Ranking minibinder variants against bacteriophage lambda head decoration protein D

The target is bacteriophage lambda head decoration protein D, from Bacteroidota.

Target sequence: MAVTVNLNDNGVSVDNSKDSIVIIEVQAAIKGGKSLDTTGYTLDVINAGHIIIKETATENYKPMPLTTGNTVYDTLPVGHTYVGVLIATILTKRPFAAVMLEGYVNENASPFSVASIKAAFMTATLNEIKFRGDLT

Starting binder: SIYYVGQLAESKKYRLDLYKWVFEEDGETMYLLNVYDKKDRKLLSIGLDPEEAKDLQPSDAKYVKGKDEFRVLLPDGEIIIINLN

Co-folded model of the target and the binder:
């Protein structure tokens, strides 16, 4: 059995017509990698730029949940806080994540629109992550 | 600090490289699979933990011309497929 995780959602794809990537500049990151708690996350890949949250009671880091259908971010779960964004794409089965705390994100390249959560996210992260839609 | 490990595969337009990212504060390590075009622009970066990536060799990766993709075989038998279009 060949596991074709990346084929099902084209979770890791290269578009030759674009030269931008979602992470414009990393100014600070959580030290070390964090093994994410992916309970309830159903896609095979977590793409760079995905919003990362933390469960306060456990200190566990998680990918921000998506609504049913996996097209938009859900609401922030109770007992969680926004932390940052995923720096590099990872496999959900092996969710060893590098998480950005400060820097610049090309929000037009984000895996899911951040519009519904951006204001709360920026407040929680003290405006240390900036979303840029028009610059590289 | 990020260290170049080596090239795993290439196509006419792209190359697939492996990098080692050592985090400065605690020495923890992540590996990066990076795709570059021929002008050295980084198009993609995939993070892997050391168990997945520390022993990867060019023989574990290939370019599949008919599908325009790189494939990387991981130690547990899983295959990462990187679609280049």
């Amino acid at each position: 059995m060949a596991v074709t995780v990346n084929l099902n959602d084209n979770g890791v794809s290269v578009d030759n017509s674009k030269d931008s990537i979602v992470i414009i500049e990393v100014q600070a990151a959580i030290k070390g990698g964090k093994s994410l708690d992916t309970t309830g996350y159903t896609l095979d890949v977590i793409n760079a730029g995905h919003i990362i949250i933390k469960e306060t009671a456990t200190e566990n880091y998680k990918p921000m949940p998506l609504t049913t259908g996996n097209t938009v971010y859900d609401t922030l779960p109770v007992g969680h806080t926004y932390v940052g964004v995923l720096i590099a794409t990872i496999l959900t089965k092996r969710p060893f994540a590098a998480v950005m705390l400060e820097g610049y994100v090309n929000e037009n390249a984000s895996p899911f629109s951040v519009a519904s959560i951006k204001a709360a996210f920026m407040t929680a992260t003290l405006n240390e992550i900036k979303f840029r839609g028009d610059l590289t | 600090s990020i260290y170049y490990v080596g090239q795993l595969a290439e196509s006419k337009k792209y190359r697939l490289d492996l990098y080692k990212w050592v985090f400065e504060e605690d020495g923890e390590t992540m590996y990066l699979l990076n795709v570059y075009d021929k002008k050295d622009r980084k198009l993609l970066s995939i993070g892997l933990d050391p168990e997945e990536a520390k022993d990867l060799q060019p023989s574990d990766a290939k370019y599949v011309k008919g599908k325009d993709e790189f494939r990387v075989l991981l130690p547990d038998g899983e295959i990462i497929i990187i679609n280049l279009n």

Every structure and binding outcome here is computed, and none has been measured.

1. Binder Leu32, in strand 3, only grazes target Ala88. Does the p.Leu32Lys variant bind more tightly than the starting design? Prediction: No, less tightly. The variant cannot be placed on the target with confidence, so its contacts are unknown. A charged lysine may be a poor fit where a nonpolar side chain sits against the target.

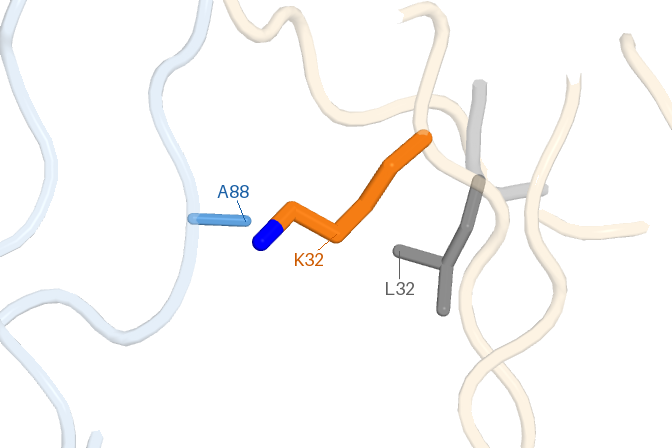
Binder p.Leu32Lys beside target Ala88, with the old side chain gray, the new one orange and the target blue. Here and below, any dashes link polar atoms that lie close in one sampled model; the text goes by what most predictions agree on, which may be fewer bonds.

2. Binder Val35, in strand 3, has no consistent target contact, and Leu43, in strand 4, brushes target Asn16. Are p.Val35Trp and p.Leu43Asn likely to make the binder stickier? Prediction: No, likely less sticky. No reliable bound arrangement emerges. The bulky tryptophan or the polar asparagine could disturb the binder's sheet, but their effects cannot be separated.

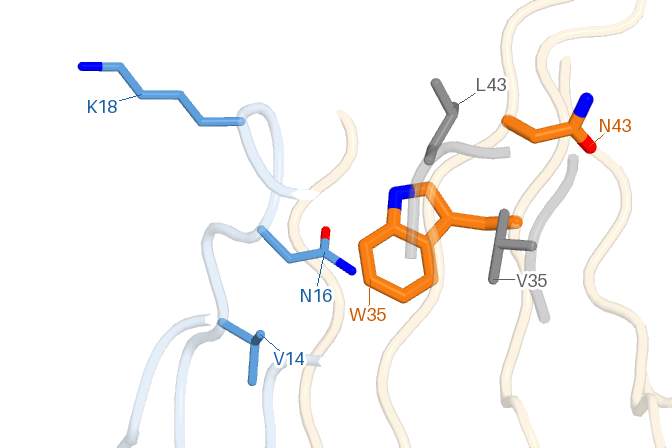
Binder p.Leu43Asn and p.Val35Trp with target Val14, Asn16 and Lys18.

3. Binder Leu44, in strand 4, rests against target Val14, while loop residue Arg41 has no regular partner. How would p.Arg41His and p.Leu44Ser change engagement with the target? Prediction: They leave it about unchanged. Binder His41 also stays free, and Ser44 touches and hydrogen-bonds to target Asn16. The new polar contact may offset the lost hydrophobic one. Neither mutation is kept.

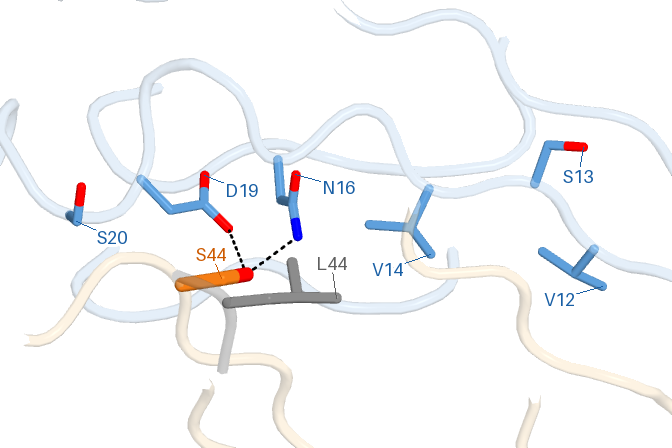
Binder p.Leu44Ser near target Val14, Asn16 and their neighbours.

4. Binder Phe23, in strand 2, lies against target Gly32, and Met30, in strand 3, covers target Phe96, Ala97 and Ala98. The binder's loop residue Asp26 makes no lasting contact. Would p.Phe23His, p.Asp26Asn and p.Met30Trp make the binder better? Prediction: Probably not; it looks worse. The modelled complex is too uncertain to read. Histidine may be too polar for this patch, or tryptophan too large.

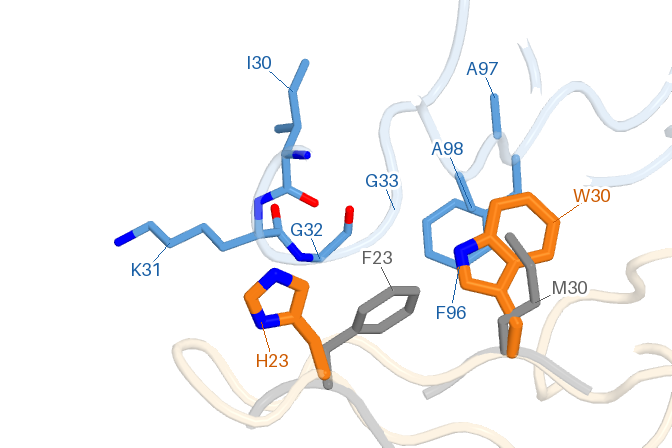
Binder p.Met30Trp and p.Phe23His overlaid on the earlier design's pose, with target Ile30 to Gly33 and Phe96 to Ala98.

5. Binder Thr29, in strand 3, just reaches target Phe96. Can the p.Thr29Ile variant out-bind the starting design? Prediction: Yes, it can. Ile29 makes the same faint contact, but binder Phe23 now meets target Ala98, and binder Glu78 forms a salt bridge with target Arg94. Isoleucine suits strands, so it may help indirectly by steadying the sheet. This becomes the best design so far.

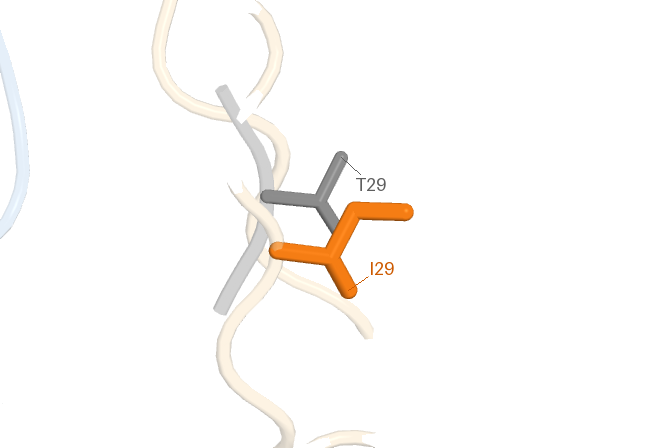
Binder p.Thr29Ile, with no target residue near enough to draw.

6. In the binder's loops, Asp49 currently has no stable contact, while Glu52 lies along target Arg94 and forms a salt bridge with it. Does the variant with p.Asp49Pro and p.Glu52Gln bind more tightly than the best design so far? Prediction: Yes, more tightly. Both new residues touch Arg94, and the binder shifts, bringing its Phe23 onto target Phe96 and its Leu48 onto target Leu91. Binder positions 52 and 78 lose their salt bridges to Arg94, so better packing, perhaps with a stiffer loop, seems to outweigh that cost. Both mutations carry forward.

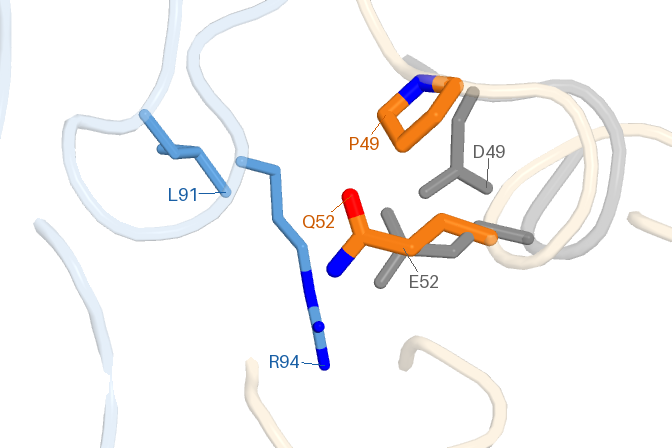
Binder p.Glu52Gln and p.Asp49Pro with target Leu91 and Arg94.

7. Binder Glu78, in strand 7, now leans on target Val12. Is p.Glu78Asp likely to make the binder stickier? Prediction: No, likely unchanged. The shorter acid forms salt bridges with target Lys93 and Arg94, and binder Ile81 reaches target Asn6. However, binder Asn83 loses its backbone hydrogen bonds to target Val14 and Asn16. The gains and losses may cancel, and Glu78 stays.

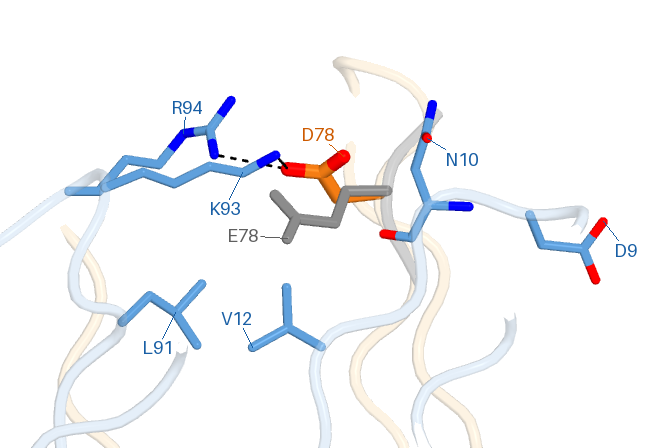
Binder p.Glu78Asp among target residues including Val12, Lys93 and Arg94.

8. The binder's loop residue Asp26 skims target Gly32, and its Gln52 sits against target Arg94. How would p.Asp26Ser and p.Gln52Asp change engagement? Prediction: They strengthen it. Ser26 still only skims Gly32, while Asp52 keeps the contact with Arg94 and adds a salt bridge. Binder Phe23 leaves target Lys31. Restoring a charge pair with Pro49 in place is a plausible benefit, though the serine may contribute too. Both mutations are kept.

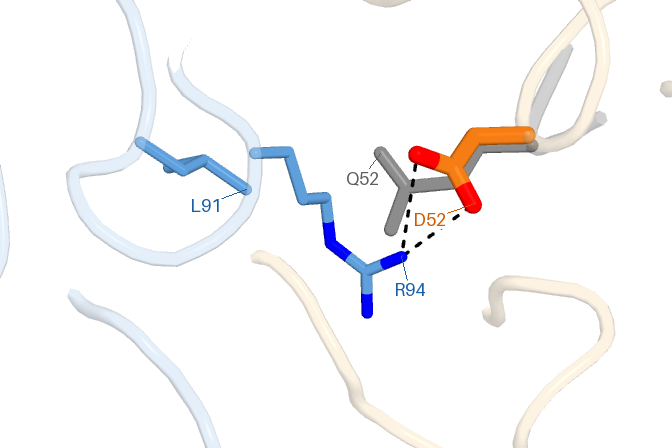
Binder p.Gln52Asp with target Leu91 and Arg94.

9. Binder Glu28, in strand 3, touches target Phe96 and hydrogen-bonds to the backbone of target Gly33. Binder Ile46, in strand 4, meets target Val14. Would p.Glu28Asp and p.Ile46Val make the binder better? Prediction: Probably not; it looks unchanged. Both shorter residues keep those contacts, which may explain the tie. Asp28 also reaches target Gly32 and binder Ser26 hydrogen-bonds to the backbone of target Lys31, while binder Phe23 loses Phe96. The variant is set aside.

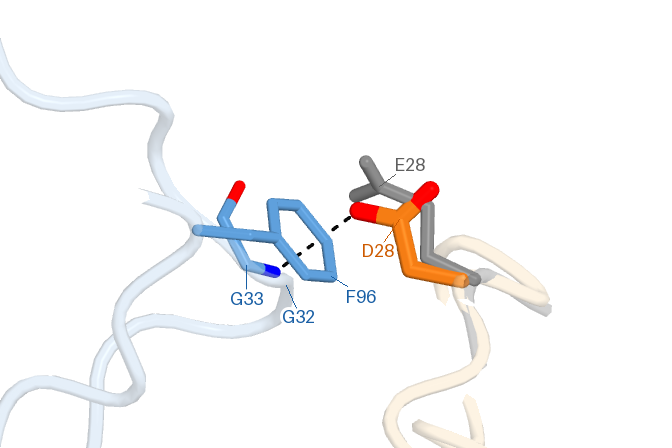
Binder p.Glu28Asp with target Gly32, Gly33 and Phe96.

10. Binder Leu48, in strand 4, presses on target Leu91, and the adjacent Pro49 on target Arg94. Can the variant with p.Leu48Ser and p.Pro49Asp out-bind the best design so far? Prediction: No, it falls far short. Ser48 holds no contact, and Asp49 moves to target Phe96. The binder shifts, exchanging contacts with target Val12 and Val14 for ones with Val5 and Leu7. Losing nonpolar packing on the target's Leu91 and Arg94 is a likely cause, though neither mutation is tested alone.

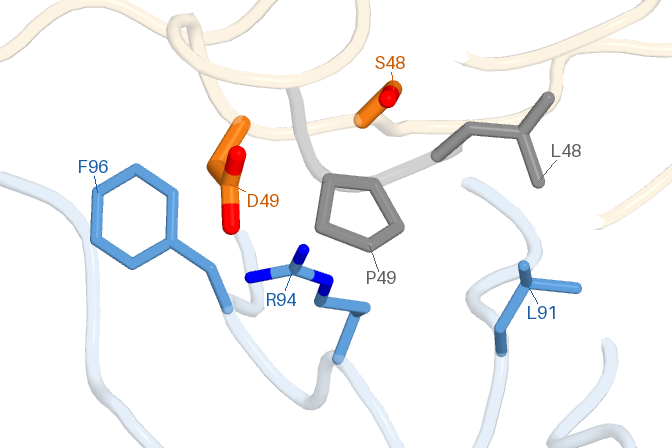
Binder p.Pro49Asp and p.Leu48Ser with target Leu91, Arg94 and Phe96.

11. Binder Glu25 reaches from a loop to target Lys31, while Ser59, in another binder loop, has no regular partner. Does the variant with p.Glu25Asp and p.Ser59Pro bind more tightly than the best design so far? Prediction: No, about as tightly. Asp25 still meets Lys31 and Pro59 stays free, suggesting that either acid serves at position 25. Neither mutation carries forward.

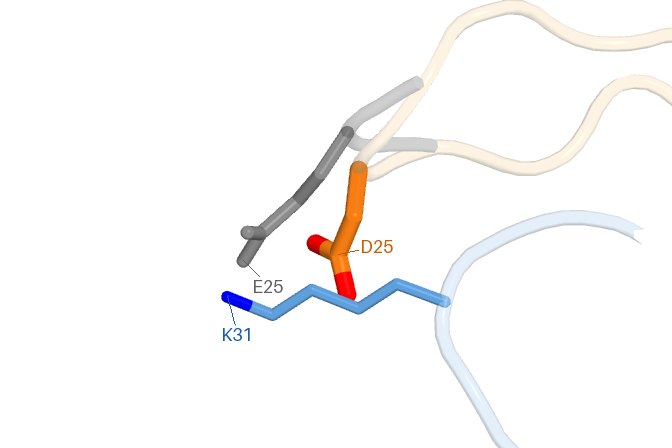
Binder p.Glu25Asp beside target Lys31.

12. Binder Glu28 contacts target Phe96 and the backbone of target Gly33, while the binder's loop residue Lys67 makes no lasting contact. Are p.Glu28Lys and p.Lys67Arg likely to make the binder stickier? Prediction: No, likely less sticky. Arg67 stays free, and Lys28 keeps Phe96 but loses the hydrogen bond to Gly33. The binder shifts and gives up contacts with target Val12 and Val14. Lysine's side chain cannot accept a hydrogen bond as glutamate's can, which may contribute.

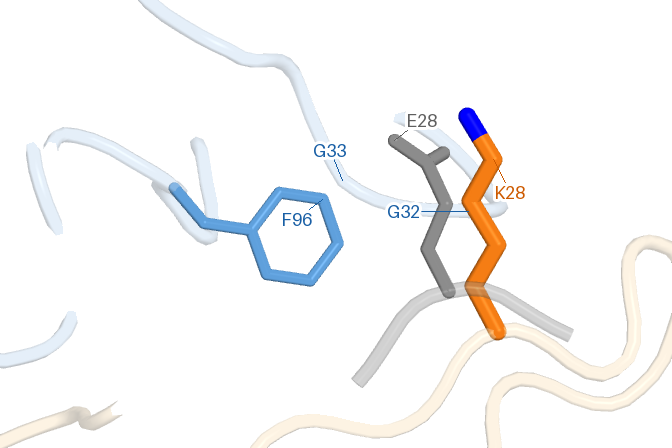
Binder p.Glu28Lys with target Gly32, Gly33 and Phe96.

13. Binder Ile79, in strand 7, pairs backbone to backbone with target Val12. How would p.Ile79Leu change engagement? Prediction: It leaves engagement about unchanged. Leu79 keeps the hydrogen bond, as expected when a similar side chain sits on the same backbone. Binder Glu78 gains contact with target Arg94, while binder Phe23 loses target Phe96. The best design so far keeps Ile79.

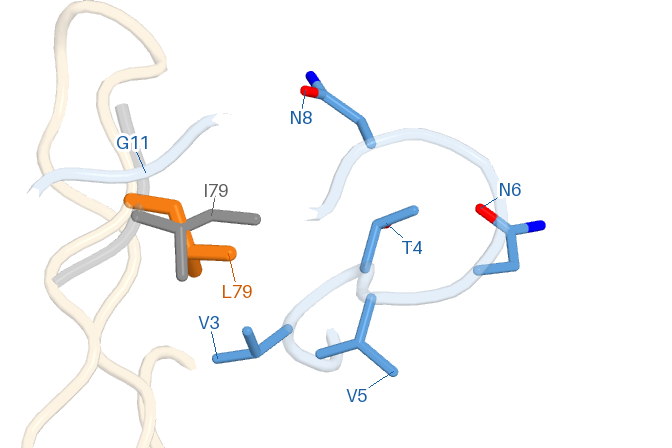
Binder p.Ile79Leu with target Val3 to Asn6, Asn8 and Gly11.

14. Binder Phe23 spreads over target Gly32, Gly33 and Phe96, and the binder's loop residue Lys42 grazes target Ser20. Would p.Phe23His and p.Lys42His make the binder better? Prediction: Probably not; it looks far worse. His23 retains only Gly32. New contacts, including binder His42 on target Ile21 and a salt bridge from binder Arg41 to target Asp19, do not compensate. Both variants containing His23 fare worse, hinting that this surface prefers the larger, nonpolar ring, although neither isolates the change.

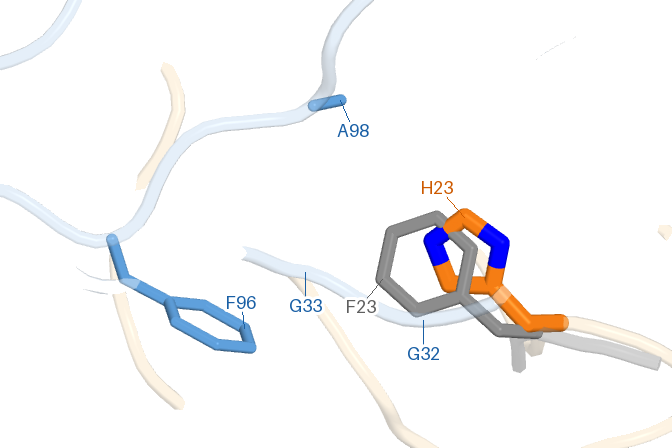
Binder p.Phe23His with target Gly32, Gly33, Phe96 and Ala98.

15. Binder Leu32 brushes target Ala88, Lys62 in strand 5 touches target Val5, and Ile79 pairs with the backbone of target Val12. Can the variant with p.Leu32Tyr, p.Lys62Trp and p.Ile79His out-bind the best design so far? Prediction: No, it falls far short. Tyr32 settles on Ala88 and His79 adds a backbone bond to target Asn10, but Trp62 loses Val5 and binder Phe23 leaves target Phe96. These mixed changes do not readily explain so large a drop.

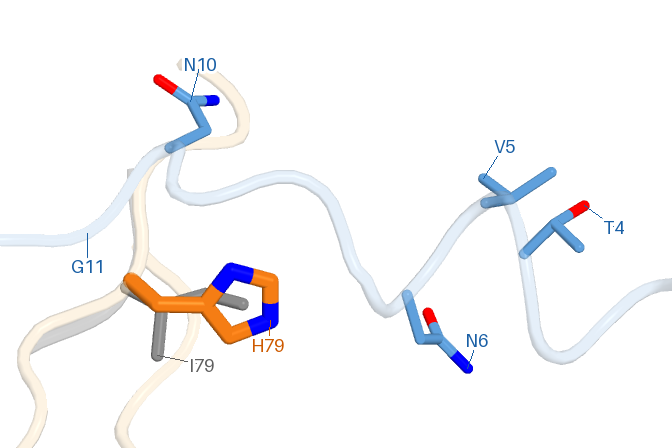
Binder p.Ile79His with target Thr4, Val5, Asn6, Asn10 and Gly11.

16. Binder Ile46 sits against target Val14. Does the p.Ile46Thr variant bind more tightly than the best design so far? Prediction: No, far less tightly. Thr46 only grazes target Thr89. The binder shifts, and its Ile81 and Asn83 lose backbone bonds along target Val12 and Val14. Valine, similar in size to threonine, is tolerated here in variant 9, so the polar hydroxyl is the likely problem.

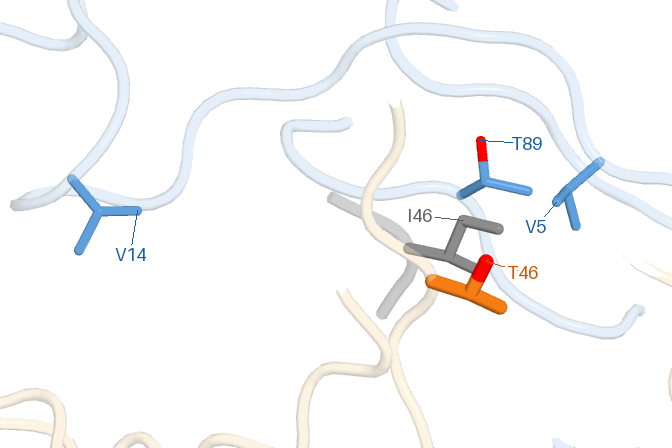
Binder p.Ile46Thr with target Val5, Val14 and Thr89.

17. Binder Glu28 contacts target Gly33 and Phe96, Arg71 in strand 6 rests on target Val5, and Ile79 pairs with target Val12. Are p.Glu28Gln, p.Arg71His and p.Ile79Leu likely to make the binder stickier? Prediction: Yes, likely stickier. Gln28 keeps both contacts and adds target Gly32, while His71 has no steady partner. The pose shifts so that Leu79 pairs with the backbone of target Met1 and Val3 and touches Ala2. Binder Tyr14 and Leu43 gain target Leu7, and binder Leu44 trades target Val14 for Val5, though binder Phe23 loses Gly33 and Phe96. The new fit along the target's N-terminus may help. Leu79 alone ties in variant 13, so the gain seems to need at least one of the other mutations. All three are kept.

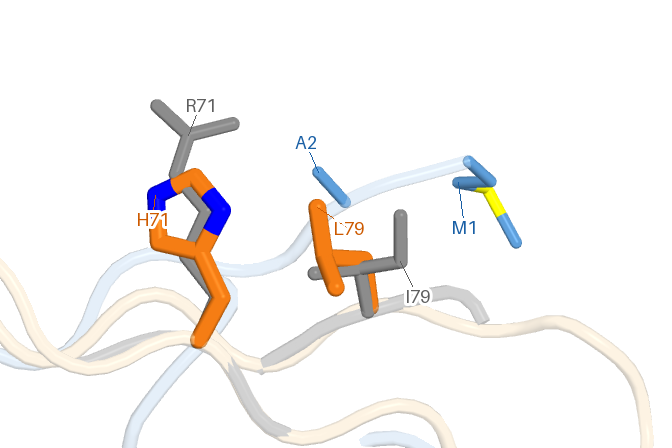
Binder p.Ile79Leu and p.Arg71His with target Met1 and Ala2, the old binder overlaid on the new pose.

18. Binder Glu25 forms a salt bridge with target Lys31, and Met30 spans target Phe96, Ala97 and Ala98. How would p.Glu25Asp and p.Met30Val change engagement? Prediction: They weaken it greatly. Asp25 keeps the salt bridge, but Val30 reaches only Phe96, and binder Pro49 loses target Arg94. Since Asp25 is tolerated in variant 11, the likelier explanation is that valine is too short to cover this patch.

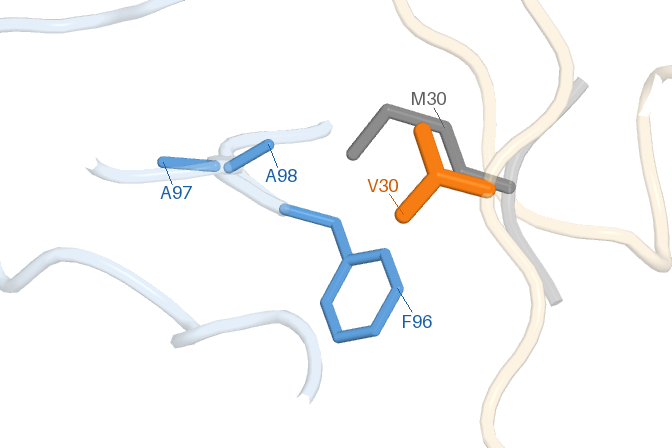
Binder p.Met30Val with target Phe96, Ala97 and Ala98.

The best design overall is variant 17, predicted to bind far better than the start and modelled with a confident interface. Relative to the start, it carries p.Asp26Ser, p.Glu28Gln, p.Thr29Ile, p.Asp49Pro, p.Glu52Asp, p.Arg71His and p.Ile79Leu.

Final binder: SIYYVGQLAESKKYRLDLYKWVFEESGQIMYLLNVYDKKDRKLLSIGLPPEDAKDLQPSDAKYVKGKDEFHVLLPDGELIIINLN

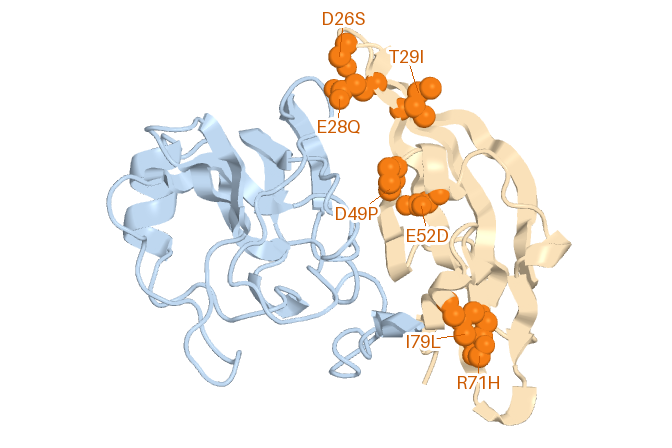
The whole final complex, with the target pale blue, the binder pale orange and side chains that differ from the start as orange spheres.

Against this target, the predictions favor backbone pairing supported by nonpolar side chains. Binder Leu79, Ile81 and Asn83 pair with the target from Met1 to Leu7, and binder Ser45 and Gly47 pair with target Thr89. Around them, the favored binder has a hydrophobic residue at 46, leucine at 48 against target Leu91, and isoleucine at 29 as likely indirect support. Its aromatic Trp21 and Phe23 and long, flexible Met30 together cover target Gly32, Ile87 and Phe96 to Ala98.

For polar contacts, the predictions favor a hydrogen-bond acceptor at binder position 28 for target Gly33, and allow either acid at 25 for target Lys31. Target Arg94 is well served by binder Pro49 and acids at 52, 76 and 78, though an extra salt bridge does not guarantee a gain.

The clearest thing to avoid in the binder is polar threonine at 46, followed by lysine at 32. With less certainty, because they come with other mutations, the predictions also disfavor histidine at 23, lysine at 28, valine or tryptophan at 30, and polar replacements at 48 and 49.